Designing a nanobody against ribosomal RNA small subunit methyltransferase A

The target is bacterial ribosomal RNA small subunit methyltransferase A: MKAKKSYGQHFLVNESLARSIADAAIELSDKYPVLEIGPGKGVLTKYFYEKGMRFKSVESDLDMIEYLQSTFPDIDMHLIFKDILKLDLNDVFDEEFVLFGNFPYNISSQILFKMLDYKNKIPIMIGMFQKEVAERIIAFPGNKDYGILSVLVQAYYTGKIIFRVKPGSFNPPPRVDSAVIKLERKDKLTLDCNESLFKTIVKSTFNKRRKMIRNTLKSLIDDDEVLKDDFFTKRPEQLSLDDFVDLTNKIEPFISFK

The starting binder is a 125-residue nanobody: DVQLVESGGGLVQPGGSLRLSCAASGFTENIFDMGWFRQAPGKEREFIGAIIIYFNIPYYAISERGRFTISRDNSKNTLYLQMNSLRPEDTAVYYCAAEGFSNLLDDLGDDFQYWGQGTLVTVSS

The site is mostly helical. It combines the target's hydrophobic Phe113, Val133, Ile148 and Leu152 with its basic Arg136, Lys199, Lys203 and Arg209. The nanobody meets this surface with all three CDR loops and part of its framework. Numbering is sequential along each chain and follows no antibody scheme.

All structures and binding effects here are computed, not measured. Each trial changes the best design so far, called the baseline, and is compared with it.

Trial 1, L105W in CDR3, is predicted to leave binding about the same. The binder's Leu105 touches target Val133 and hydrogen-bonds through its backbone to target Arg136. Tryptophan keeps both interactions and also reaches the target's Ser109 and Leu149. There seems to be room for a large ring but little reward for it, and leucine stays.

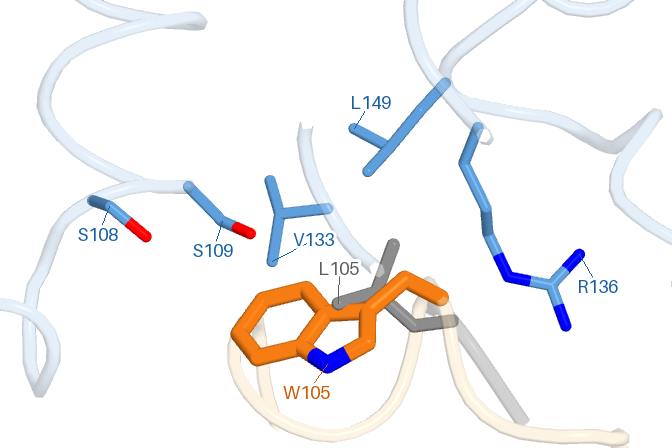
L105W, with the old side chain in gray, the new one in orange, and target residues including Val133, Arg136 and Leu149 in blue. The close-ups each come from a single predicted structure, whose polar contacts are dashed; only those that persist from model to model count as bonds in the text.

Trial 2, F101T/L105M, is predicted to weaken binding. In CDR3, Phe101 rests against the target's Ser109, Gln110 and Phe113, a surface that a small, polar threonine would probably cover poorly. Methionine keeps position 105 hydrophobic, but the variant has no reliable modelled pose, and the two effects cannot be separated.

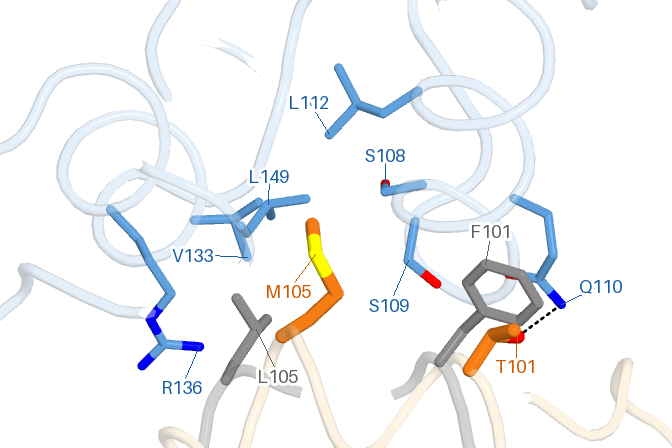
F101T/L105M beside target Ser109, Gln110, Val133 and Arg136.

In trial 3, the CDR3 variant F112E is predicted to bind more weakly. Neither side chain makes a lasting contact with the target, and the binder's Asn30 and Tyr54 even gain hydrogen bonds, so the contacts do not explain the result. The phenylalanine may help support its own loop.

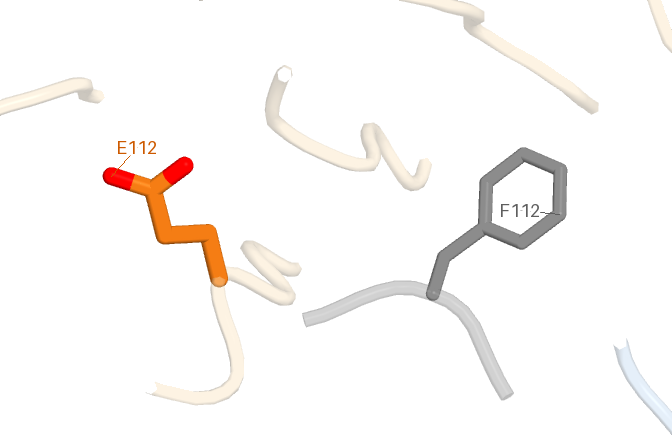
F112E, with the old binder laid onto the new pose and no target residue close enough to draw.

Trial 4 makes E29M/I57Y, which is predicted to weaken binding greatly. Glu29 in CDR1 only grazes the target's Lys86 and Gln110, whereas Ile57 in CDR2 sits against its helical Ser196 and Lys199. A tyrosine may be too bulky there, though the variant cannot be placed with confidence and either change could contribute.

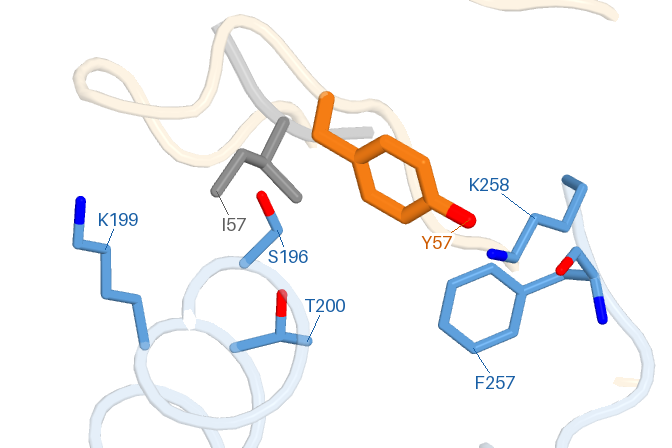
I57Y laid onto the earlier pose, near target Ser196, Lys199 and Thr200.

With Y54R/L104Q, trial 5 is predicted to bind much more weakly. Tyr54 in CDR2 and Leu104 in CDR3 both lean on target Phe113. The tyrosine also hydrogen-bonds to target Asp117, and the leucine touches target Ile148. The new pose is uncertain, but charged and polar replacements plausibly make poor partners for this hydrophobic patch.

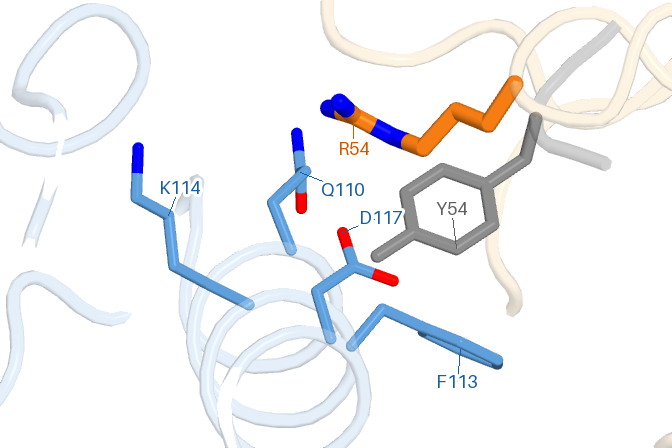
Y54R laid onto the earlier pose, near target Phe113, Lys114 and Asp117.

Trial 6, Y54L/F55Q, is predicted to weaken binding sharply. It removes neighboring CDR2 rings that both contact target Phe113, with Phe55 also reaching the target's Leu152 and Lys199. No dependable pose emerges. Lost aromatic surface is a likely cause, although each ring's share is unknown.

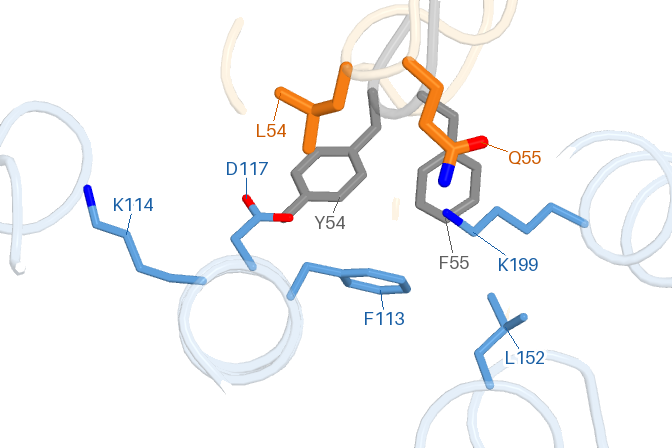
Y54L/F55Q laid onto the earlier pose, near target Phe113, Asp117, Leu152 and Lys199.

Trial 7 brings I52T/L105P, and the nanobody is predicted to bind far more weakly. Threonine shrinks the CDR2 side chain that lies against target Lys203. Proline restricts the CDR3 backbone just where it hydrogen-bonds to target Arg136. Either could be costly, and the pose is too uncertain to say which.

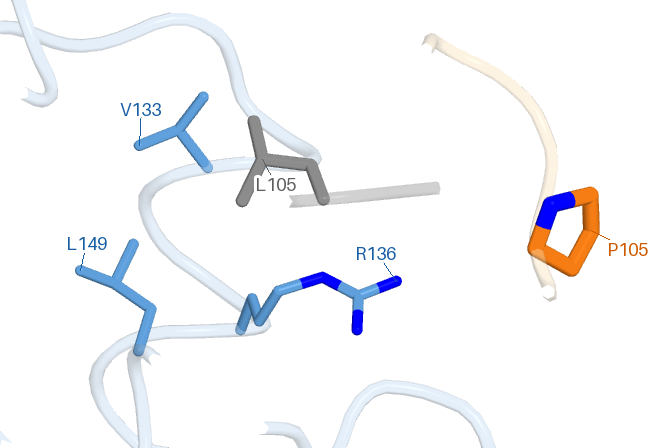
L105P laid onto the earlier pose, near target Val133, Arg136 and Leu149.

Trial 8, Y54F/E99Y, is predicted to strengthen binding and becomes the baseline. The binder's Phe54 gives up the tyrosine's hydrogen bonds but keeps a ring against the target's Phe113, Lys114 and Asp117. In CDR3, Tyr99 lies against target Lys203, where Glu99 made a salt bridge. The backbone of the binder's Glu29 also gains a hydrogen bond to target Gln110, though its charge now sits near the similarly acidic target Asp83. The lost polar bonds appear dispensable, but the credit belongs to the pair.

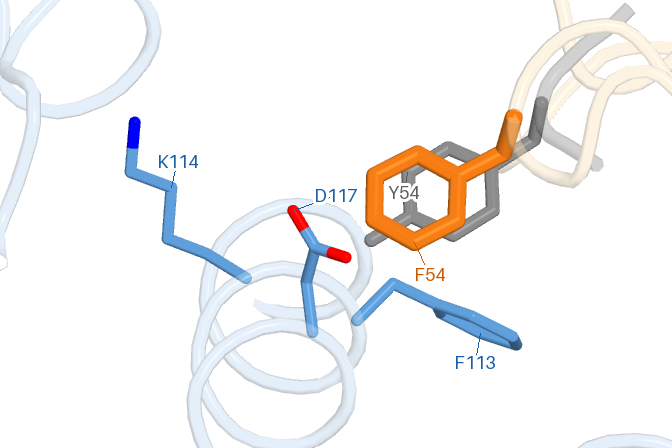
Y54F beside target Phe113, Lys114 and Asp117.

In trial 9, I57E/F101T is predicted to weaken binding greatly. Glutamate could in principle pair with target Lys199, but it sacrifices the isoleucine's hydrophobic contact, while threonine again takes a ring away from target Phe113. Without a trustworthy pose, lost nonpolar contact is only a likely explanation.

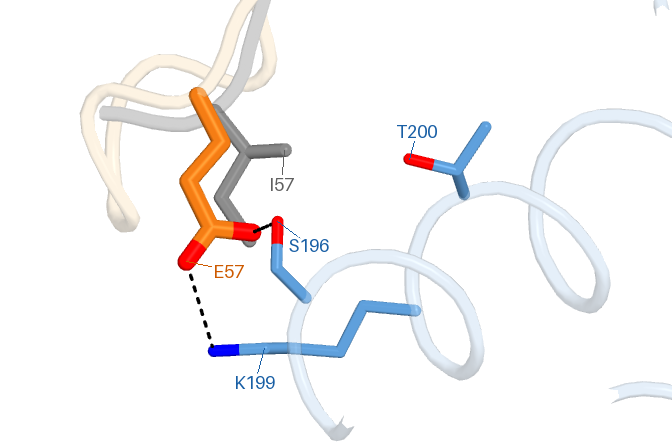
I57E beside target Ser196, Lys199 and Thr200.

Trial 10, L108P, leaves predicted binding essentially unchanged. Leu108 in CDR3 has no consistent partner on the target, and proline only brushes the target's Arg136 and Arg209. The binder's Asp107 gains a salt bridge to target Arg210 without evident benefit, and the change is not kept.

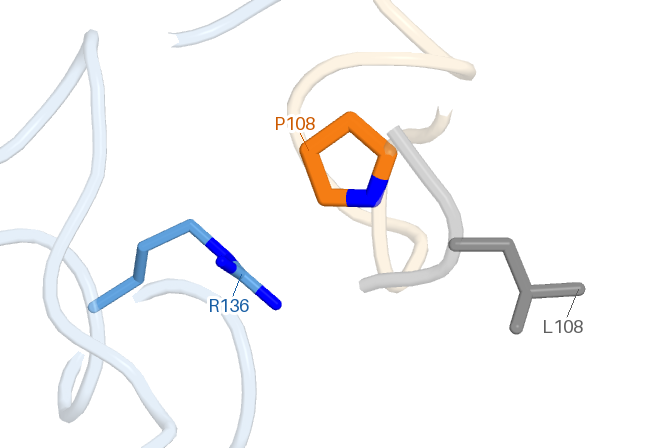
L108P beside target Arg136.

Trial 11 introduces F27Q/L104W and is predicted to bind more weakly. In CDR1, glutamine loses the contact that Phe27 makes with target Ile107 in this baseline. The binder's Trp104 keeps target Ile148 and engages Arg136 but leaves Phe113, while the binder's Leu105 loses its backbone bond to that arginine. Lost hydrophobic contact at either changed position could be responsible.

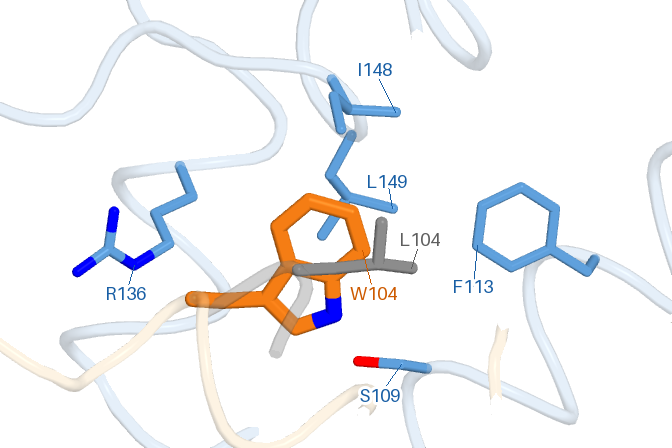
L104W beside target Phe113, Arg136 and Ile148.

Trial 12, P58L/D107P, is predicted to bind more tightly, and both changes are carried forward. Position 58 in CDR2 only skims target Phe257 before and after. In CDR3, Asp107 gives up its salt bridge to target Arg136 for a proline's faint contacts. The binder's Phe101 gains a backbone hydrogen bond to target Ser109, while its Leu105 loses the one to target Arg136. Removing one proline and adding another may favor a better-fitting loop shape, but neither change is tested alone.

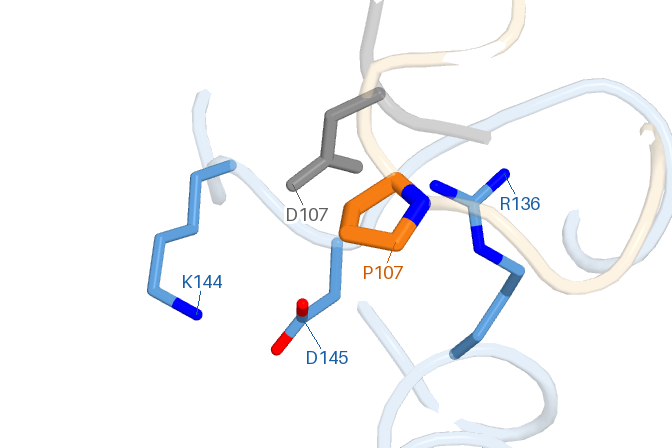
D107P beside target Arg136, Lys144 and Asp145.

In trial 13, Y99H is predicted to strengthen binding and joins the baseline. Histidine keeps a ring against target Lys203 and adds a hydrogen bond to it, which plausibly suits a lysine's mix of hydrocarbon stem and polar tip. Elsewhere, the binder's Asp33 settles against the same lysine, its Pro107 meets target Asp145, and its Asp110 gains a salt bridge to target Arg136.

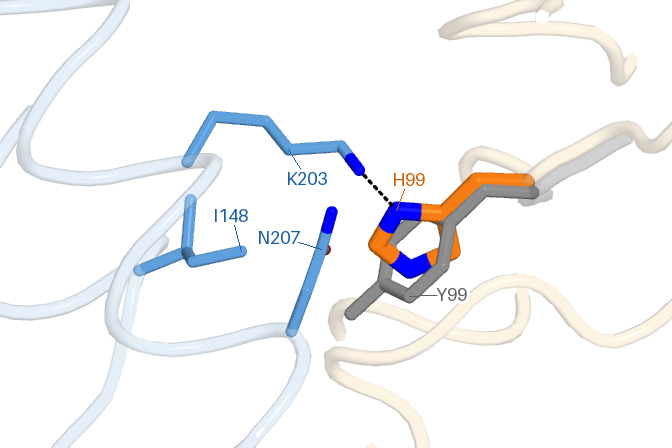
Y99H beside target Ile148, Lys203 and Asn207.

Trial 14, L105F/F112G, is predicted to weaken binding. The binder's Phe105 adds contacts with target Arg136 and Leu149, much as tryptophan did. Glycine removes the contact that Phe112 now makes with target Asn207, and the binder's Phe101 and Leu104 lose backbone hydrogen bonds. Trials 1 and 3 make position 112 the likelier cause, perhaps through a looser CDR3, but this pair cannot prove it.

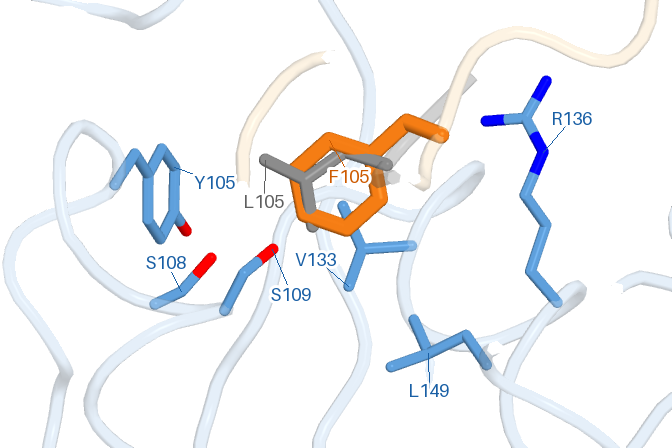
L105F beside target Ser109, Val133, Arg136 and Leu149.

Trial 15 combines I57Y/D110V and is predicted to bind far more weakly. In the baseline, Asp110 in CDR3 forms salt bridges with the target's Arg136 and Arg209 and a hydrogen bond to its Ile148 backbone. The valine side chain can do none of this and touches target Asn207 instead. The binder's Tyr57 trades target Lys199 for Thr200 and Lys258, and its Ile52 and Phe55 lose contact with target Lys203 and Leu152, respectively. Both changes may contribute.

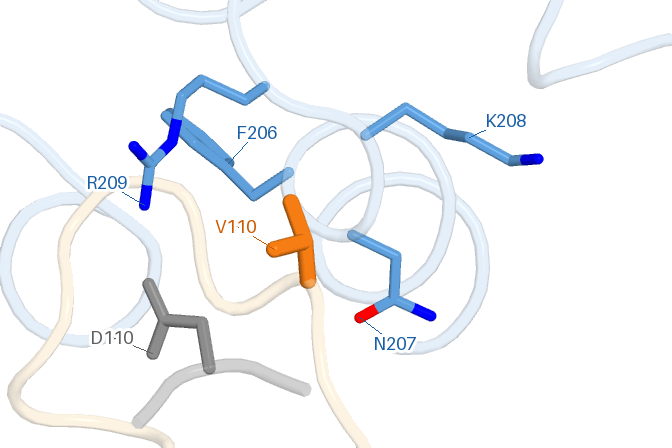
D110V near target Phe206, Asn207 and Arg209, with the old binder laid onto the new pose.

In trial 16, L104Q/D111N is predicted to weaken binding severely. The binder's Gln104 abandons target Phe113 and Ile148, and its Asn111 keeps only a marginal contact with target Asn207. CDR3 appears to rearrange: Leu108 moves onto the vacated patch, and Leu105 leaves the target's Ser109 and Val133. This suggests that the patch prefers a hydrophobic partner, though L104Q again has a companion change.

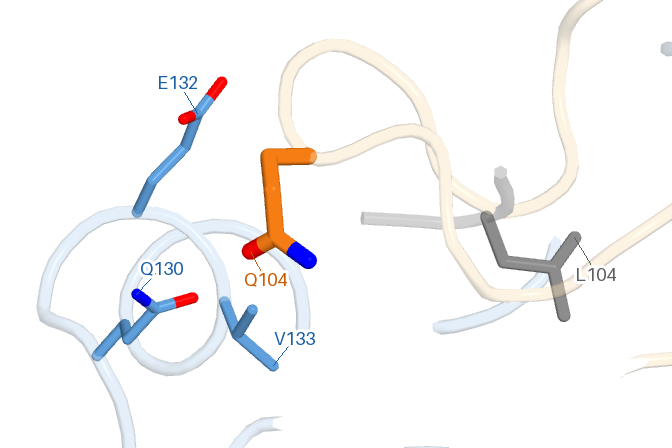
L104Q near target Gln130, Glu132 and Val133, with the old binder laid onto the new pose.

Trial 17, D110Y, is predicted to bind much more weakly. Tyrosine still touches the target's Ile148 and Phe206 and hydrogen-bonds to its Arg136, but the salt bridges and the bond to the Ile148 backbone are gone. Because this change stands alone, it is good evidence that a small acid suits the space by these arginines, a reading that also fits trial 15.

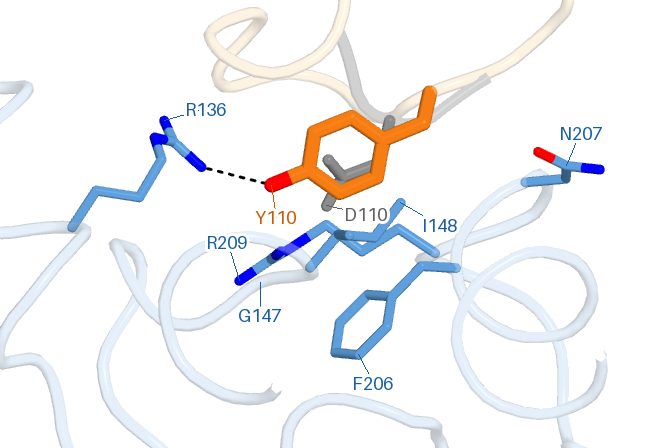
D110Y beside target Arg136, Ile148, Phe206 and Arg209.

The best design comes from trial 13. It carries Y54F/P58L/E99H/D107P relative to the starting nanobody and is predicted to bind far more tightly.

Its sequence is: DVQLVESGGGLVQPGGSLRLSCAASGFTENIFDMGWFRQAPGKEREFIGAIIIFFNILYYAISERGRFTISRDNSKNTLYLQMNSLRPEDTAVYYCAAHGFSNLLDPLGDDFQYWGQGTLVTVSS

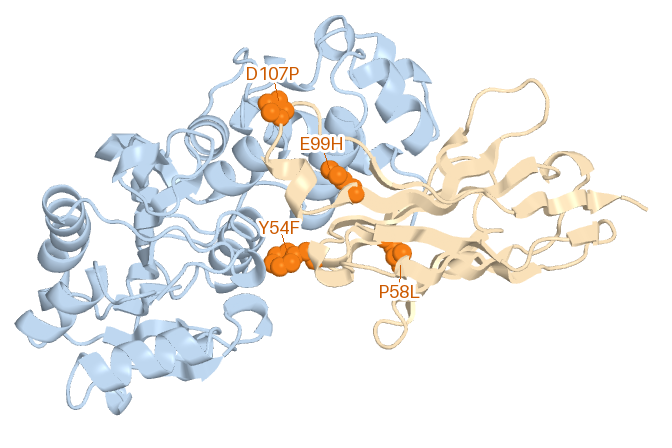
The final complex, with the target in pale blue, the binder in pale orange and the side chains that differ from the start as orange spheres.

The predictions favor a binder that surrounds target Phe113 with hydrophobic side chains: rings at positions 32, 54, 55 and 101, and leucine at 104. Position 54 does not appear to need a hydroxyl. Against the target's Ser196 and Lys199, they favor keeping isoleucine at 57. These lessons rest on modelled contacts and paired changes, so individual contributions remain uncertain.

The clearest preferences concern the target's basic residues. Aspartate at binder position 110 pairs with target Arg136 and Arg209, and histidine at 99 joins the binder's Asp33 around target Lys203. The predictions also favor the binder's Leu58 and Pro107 together, and phenylalanine at 112. Its framework Ile62 and Arg65, never changed here, extend the interface to target Ser219 and Asp222.

The predictions argue against replacing the acid at 110 with a neutral, more hydrophobic residue, removing the ring at 112, or putting polar side chains at 55, 57, 101 and 104. Extra bulk at 105 adds contact without a predicted gain in binding.